Refining a nanobody against a Lachnospiraceae regulatory protein

Our target was a transcriptional regulatory protein from Lachnospiraceae, possibly just its C-terminal domain. The site spanned helices, strands and loops, with hydrophobic side chains lying beside polar and charged ones.

Target sequence: MVLKRNPEERYMVGELTLYPDRKQVFTGKTEISLTAKEYQLLEYLMRNQGQVLTKENILETIWGVDGQFVVDNTVSVTINRLRRKIEPDGERQGYIQNVFGLGYRIGEKER

Starting nanobody: EVQLVESGGGLVQAGGFLRLSCELRGSISGPVVDAWFRQAPGKEREFVAGMLSSGFYAEFVKGRFTISRDNAKSTVYLQMSSLKPEDTAIYFCARFRLNPSGGIISLTDYWGRGTQVTVSS

Predicted starting complex, target first:
Amino acid sequence: MVLKRNPEERYMVGELTLYPDRKQVFTGKTEISLTAKEYQLLEYLMRNQGQVLTKENILETIWGVDGQFVVDNTVSVTINRLRRKIEPDGERQGYIQNVFGLGYRIGEKER
Amino acid sequence: EVQLVESGGGLVQAGGFLRLSCELRGSISGPVVDAWFRQAPGKEREFVAGMLSSGFYAEFVKGRFTISRDNAKSTVYLQMSSLKPEDTAIYFCARFRLNPSGGIISLTDYWGRGTQVTVSS
Repeated sequence: MVLKRNPEERYMVGELTLYPDRKQVFTGKTEISLTAKEYQLLEYLMRNQGQVLTKENILETIWGVDGQFVVDNTVSVTINRLRRKIEPDGERQGYIQNVFGLGYRIGEKER
Repeated sequence: EVQLVESGGGLVQAGGFLRLSCELRGSISGPVVDAWFRQAPGKEREFVAGMLSSGFYAEFVKGRFTISRDNAKSTVYLQMSSLKPEDTAIYFCARFRLNPSGGIISLTDYWGRGTQVTVSS
């Protein structure tokens, strides 16, 4: 008999919840539909919550060797699309913070 | 114990060239990202260039600057060309330790004291 005893792995930031086994993301109770790259980027950020991920690390991690073939602003465009989906209603400070232009960090909004 | 020492700043005319150097004195364990930042009077500090497996740059650089590393000398360089008056700032080097997933462990370690670059029109 195989017992299922472990709670399902999840990552949480504010009202966001990410379930990596299902590849699903929720804000509160509402599921958010993400493209594959948007999902991978959000998961990478949430696994490293509170830490700055450089633009180069994001590019290499999410796009791999193909990163040399994408346009220069690919990371920032993907971040902006992701922000629009996870932070919908006029929040001036979002979960995803640009840190000096070096990279991005996800965390709870500072109050 | 650990110090980052910038040099190579100065006064240069628009269109000119400078090479900034950042020497590590001491040692830092584990993988790092090297970076250059700048701060003009009354503005926030901003990223200029970084070096991980390759160089990566802020959009405003537009091919004018090149970051490089000489591991034998524990030194990182910023080769600056086609300098503009808007490039006038204090330039800081930084070296940040990375965790295994590529995240920066702390932004407070390690920074140089900065070197002034002034580009006259």

All structures and binding outcomes here were computed, and none was checked by experiment. Numbering runs sequentially along each chain, rather than by an antibody scheme.

At the outset, the binder's framework residues Phe37 and Phe47 met the target around Phe100 and Leu102. Its CDR2 loop faced target Glu56, while CDR3 ran past target Val52 and reached Tyr44 and Asn48.

The first design, Leu52Gly + Leu107Met, was predicted to bind more avidly than the starting nanobody. In CDR3, Leu107 had rested against target Val52 alone, whereas the longer, flexible methionine also reached Val99, Phe100 and Leu102. In CDR2, glycine gave up leucine's packing against target Glu56 and Asn57, but binder Ser53 and Ser54 gained hydrogen bonds to Glu56. Either mutation could have helped, and both entered the working design.

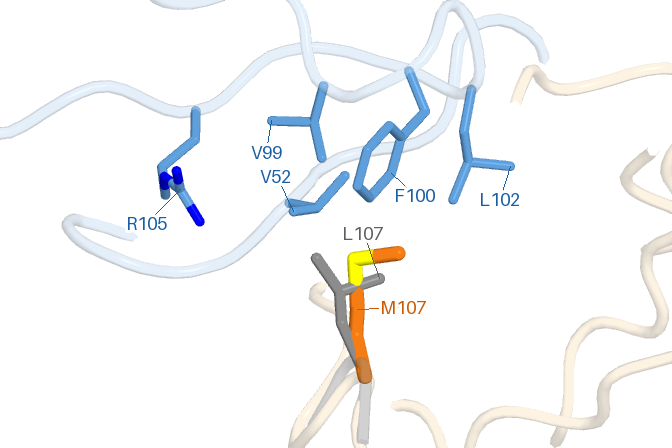
Leu107Met, with the old side chain gray, the new one orange, and target residues including Val52, Val99, Phe100 and Leu102 blue. Here and below, any dashes link polar atoms that lie close in one sampled model; some don't hold up in repeat predictions, and the text doesn't count them.

Ala58Glu + Ile104Gln was expected to weaken binding greatly. Binder Ala58 had only grazed target Lys55, while Ile104 had packed against target Val52 and shared a backbone hydrogen bond with it. A polar glutamine may have suited that hydrophobic neighbour poorly, but the variant could not be placed reliably, so the cause stayed uncertain. The pair was dropped.

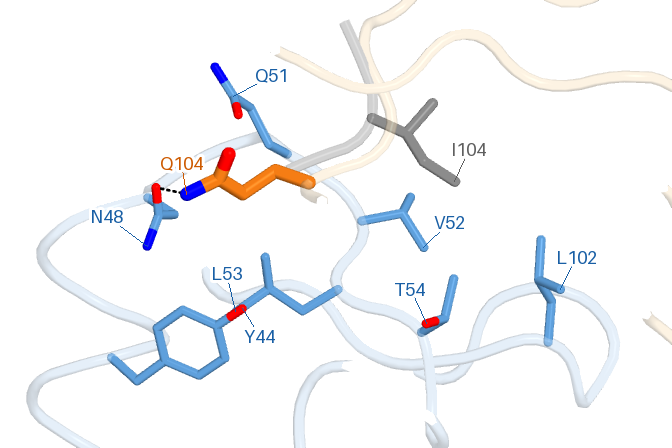
Ile104Gln, with target Val52, Thr54, Leu102 and nearby residues.

Introducing Ile105Tyr gave no appreciable shift in predicted binding. Both side chains at this CDR3 position merely brushed target Gln51, so the ring apparently had little to engage. Isoleucine stayed.

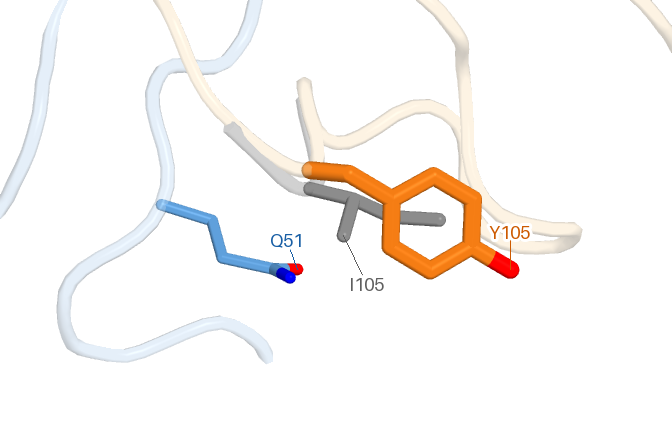
Ile105Tyr beside target Gln51.

The Phe96Met + Gly102Asp variant's modelled grip was far looser than the working design's. In CDR3, Phe96 had leaned on target Leu102, and the Gly102 backbone had hydrogen-bonded to target Asn57. Methionine lacks the flat ring, and aspartate adds bulk and charge where the loop may have needed glycine. With no dependable structure, neither could be singled out, and both were discarded.

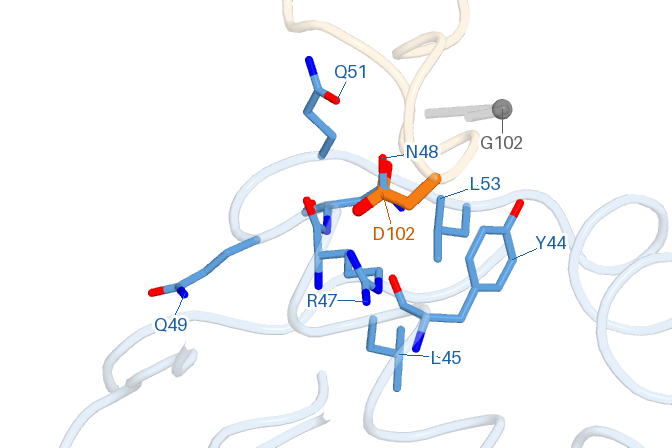
Gly102Asp laid onto the earlier design's pose, with target residues including Tyr44, Asn48, Gln51 and Leu53.

With Ser101Glu in place, the target was predicted to be engaged better than by the working design. This CDR3 residue kept its backbone hydrogen bond to target Tyr44 and its hydrogen bond to Asn48, and added a salt bridge to target Arg47. Binder Arg45 also settled against target Phe100. Pairing a carboxylate with arginine probably explained the gain, and Glu101 was carried forward.

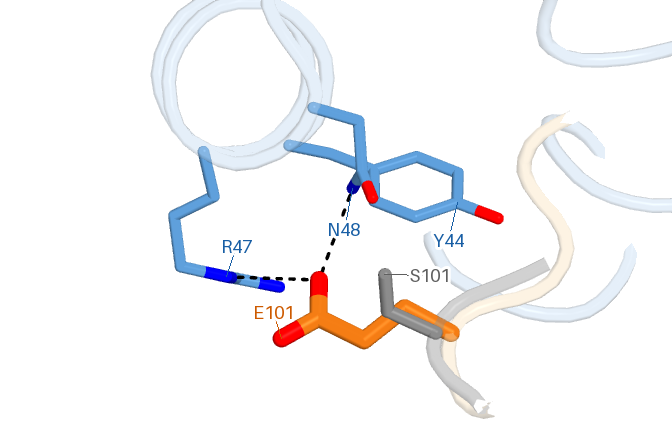
Ser101Glu with target Tyr44, Arg47 and Asn48.

The Phe56Trp + Ile105Thr mutant was expected to bind less avidly than this new working design. In CDR2, Phe56 had touched target Thr54, Glu56 and Leu102; tryptophan lost Leu102, and binder Arg45 left target Phe100. Binder Thr105 did pack against target Gln51, but perhaps that could not offset a poorly fitting larger ring. Neither was kept.

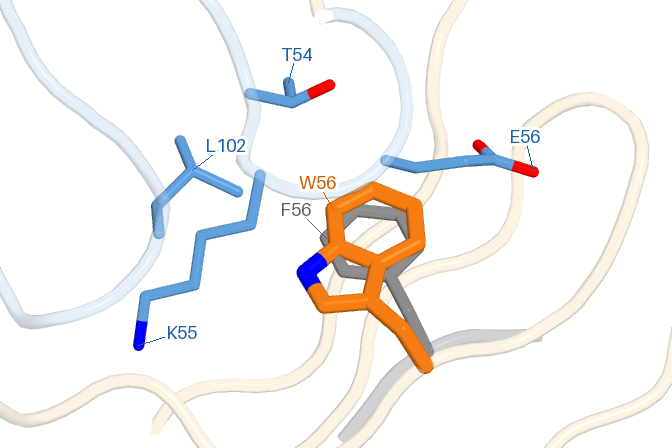
Phe56Trp among target Thr54, Lys55, Glu56 and Leu102.

Phe56Tyr + Ile104Val was predicted to weaken binding sharply. Binder Tyr56 traded target Thr54 for Lys55, while Val104 preserved both kinds of contact with target Val52. Elsewhere, binder Phe37, Arg45 and Met107 lost their respective contacts with target Leu102, Phe100 and Val52, although Phe47 and Met107 found others. Two conservative mutations seemed to have shifted the hydrophobic interface, and both were set aside.

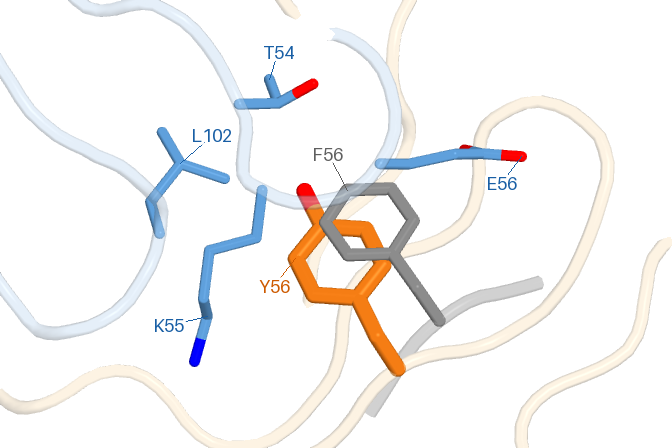
Phe56Tyr among target Thr54, Lys55, Glu56 and Leu102.

Introducing Tyr57Gly + Glu101Lys brought a steep decline in computed binding. In CDR2, position 57 lost its backbone hydrogen bond to target Lys55. Binder Lys101 lost the bond to target Asn48 and put a positive charge beside Arg47, where the salt bridge had been. Repulsion was a plausible contributor, though the glycine may also have cost something. The working design stood.

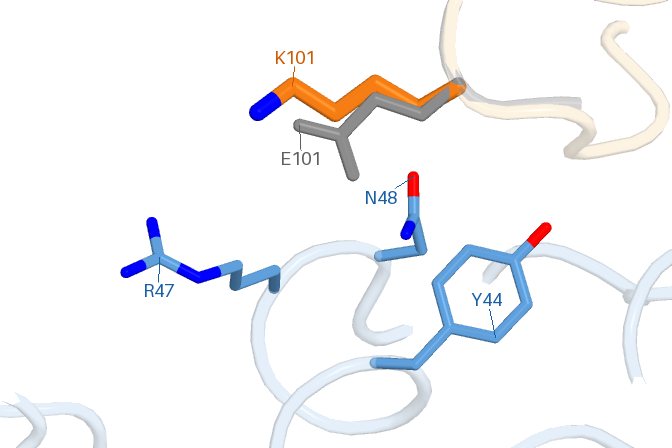
Glu101Lys with target Tyr44, Arg47 and Asn48.

The Ser53Lys variant's predicted grip was neither tighter nor looser than before. In CDR2, serine's side-chain hydrogen bonds to target Glu56 and Glu60 gave way to packing and a salt bridge with Glu60, while the backbone bond to Glu56 survived. It looked like an even trade, and serine remained.

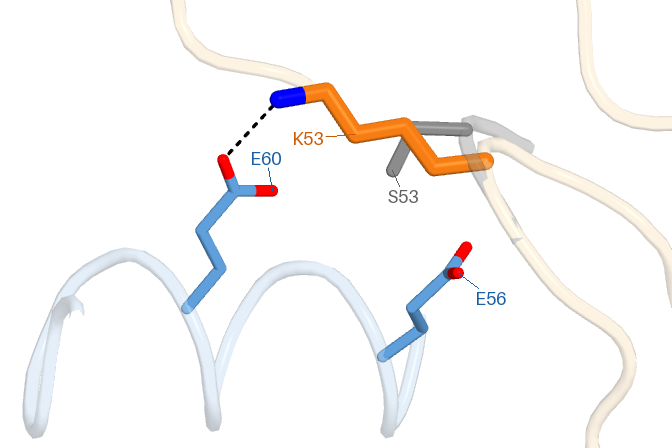
Ser53Lys beside target Glu56 and Glu60.

With Gly52Pro + Ile105Val in place, modelled binding was worse than for the working design. Binder Pro52 packed against target Glu56 instead of hydrogen-bonding to it, and binder Ser53 and Ser54 also lost bonds there. Binder Val33 left target Thr54, while Val105 still scarcely reached target Gln51. Rigid proline may have distorted CDR2, outweighing a new salt bridge from binder Lys62 to target Asp72. Both mutations were dropped.

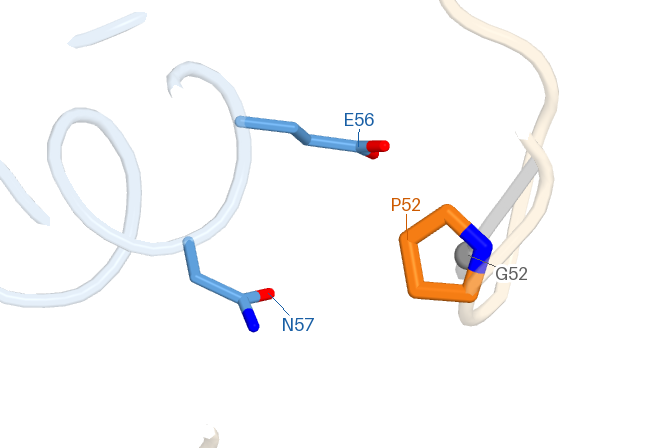
Gly52Pro beside target Glu56 and Asn57.

Ser53Arg was expected to leave binding about as it was. Like lysine, arginine kept the backbone bond to target Glu56 and exchanged serine's other hydrogen bonds for a salt bridge with Glu60. Binder Arg45 also lost touch with target Phe100. Again the charge pair seemed only to replace what it displaced, and it was not adopted.

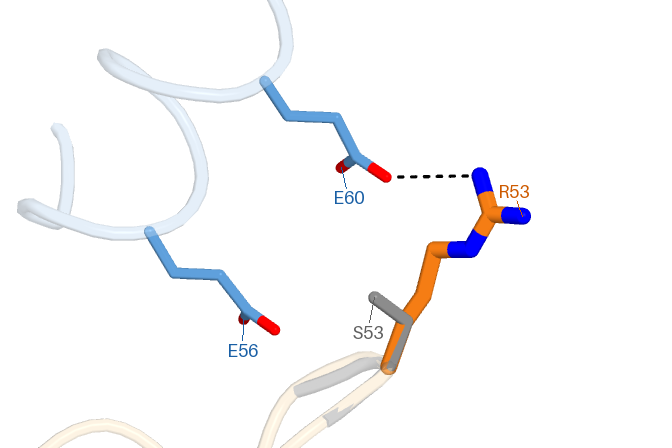
Ser53Arg beside target Glu56 and Glu60.

The Ser54Lys + Ile104Phe mutant was predicted to bind far less avidly than the working design. Binder Lys54 lost serine's hydrogen bonds to target Glu56 and, despite its opposite charge, hardly touched it. Binder Phe104 added contacts with target Thr54 and Leu102, but binder Val33 and Phe96 lost theirs with those same residues. The ring may have crowded out its neighbours, and the pair was rejected.

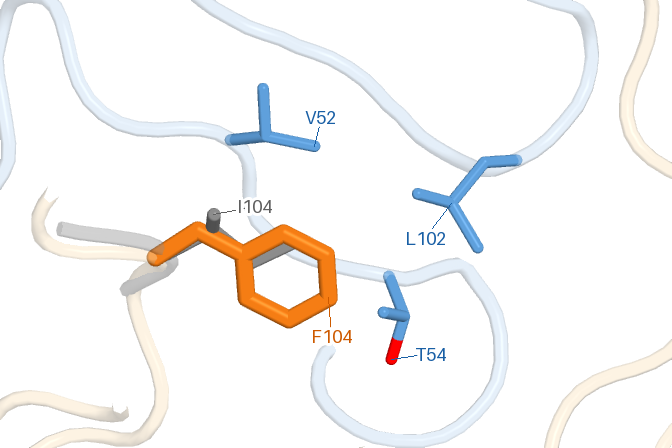
Ile104Phe with target Val52, Thr54 and Leu102.

Ser54His + Glu101His was expected to weaken binding. The histidines kept only backbone hydrogen bonds, to target Glu56 and Tyr44 respectively. The salt bridge to target Arg47 disappeared, as did the bonds from binder positions 99 and 101 to target Asn48. That fitted a preference for glutamate at 101 without isolating it, and neither histidine was retained.

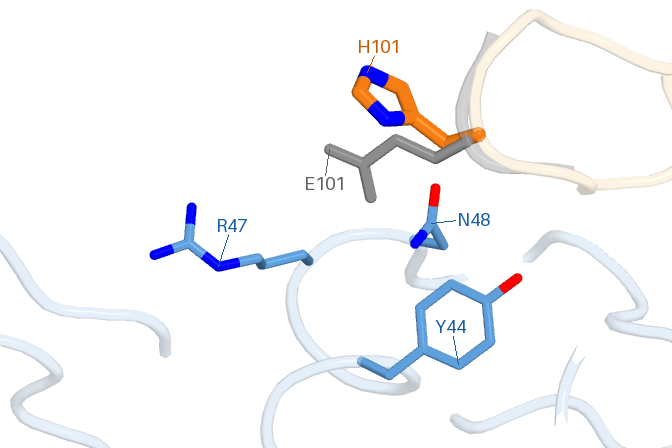
Glu101His with target Tyr44, Arg47 and Asn48.

Introducing Ser54Gly + Asn99Ser produced no real shift in predicted binding. Binder Gly54 made no lasting contact, and in CDR3, Ser99 kept the hydrogen bond to target Gln51 but lost that to Asn48. That link and Ser54's bonds to target Glu56 therefore appeared dispensable. The working design was unchanged.

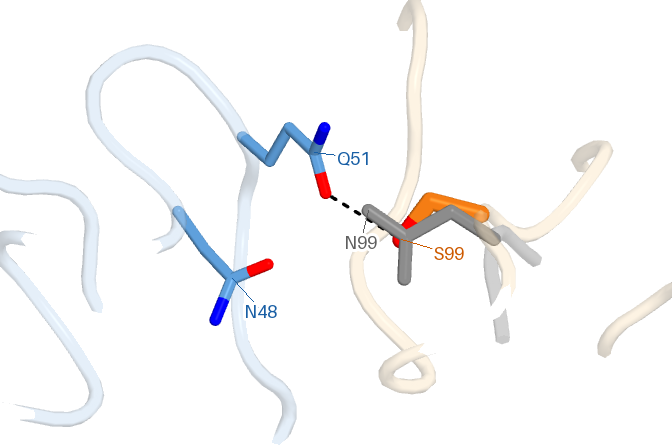
Asn99Ser beside target Asn48 and Gln51.

The Phe56Lys + Gly103Thr variant's computed grip was much looser than before. Lysine put a charge where the binder's ring had met target Thr54, Glu56 and Leu102. Threonine added a branched side chain where CDR3 had skimmed target Gln51, Val52 and Leu53. Lost packing or crowding could have been responsible, but no trustworthy placement emerged to tell us. Both were discarded.

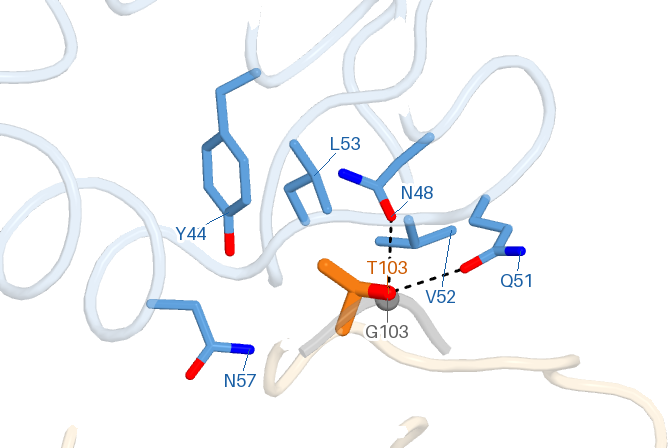
Gly103Thr with target Gln51, Val52, Leu53 and nearby residues.

With Gly52Leu + Ile105Tyr in place, the target was predicted to be engaged better than by the working design. The binder's restored Leu52 packed against target Glu56, while its Phe56 gained target Lys55 and its Met107 gained target Val99. Hydrogen bonds from binder positions 52 to 54 to Glu56 were lost, so packing may have mattered more there. Binder Tyr105 still only brushed target Gln51. It had been neutral alone, which pointed toward leucine, but that test used an earlier background. Both were kept.

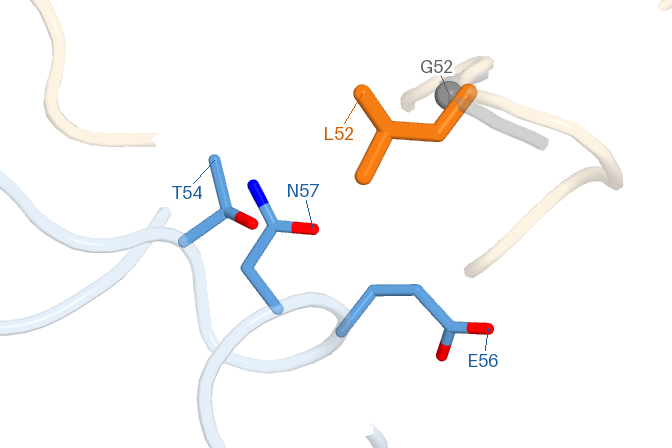
Gly52Leu with target Thr54, Glu56 and Asn57.

That design was the best overall, with a confidently modelled interface and far better predicted binding than the start. Since position 52 had returned to leucine, its net changes were Ser101Glu + Ile105Tyr + Leu107Met.

Final sequence: EVQLVESGGGLVQAGGFLRLSCELRGSISGPVVDAWFRQAPGKEREFVAGMLSSGFYAEFVKGRFTISRDNAKSTVYLQMSSLKPEDTAIYFCARFRLNPEGGIYSMTDYWGRGTQVTVSS

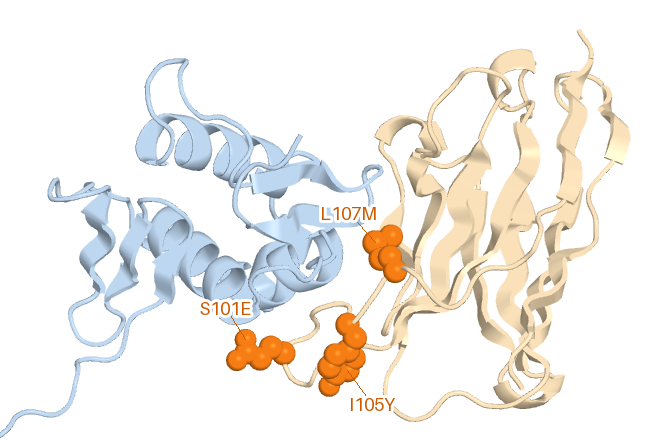
The whole final complex, with the target pale blue, the binder pale orange, and side chains that differ from the start as orange spheres.

So what did this target want? The predictions favoured hydrophobic cover over target Val52, Val99, Phe100 and Leu102, supplied by binder phenylalanines at 37, 47, 56 and 96, isoleucine at 104 and methionine at 107. They also favoured glutamate at binder position 101, facing target Arg47, the only gain traced to a single mutation. Backbone hydrogen bonds from binder positions 47, 57, 101, 102 and 104 accompanied these contacts, and Leu52 lay against target Glu56.

A positive charge at binder position 53 offered no predicted benefit. With the caution that these mutations came in pairs, the predictions favoured avoiding lysine or histidine at 101, proline at 52, side chains on the glycines at 102 and 103, and replacements for Phe56 or Ile104, even chemically similar ones.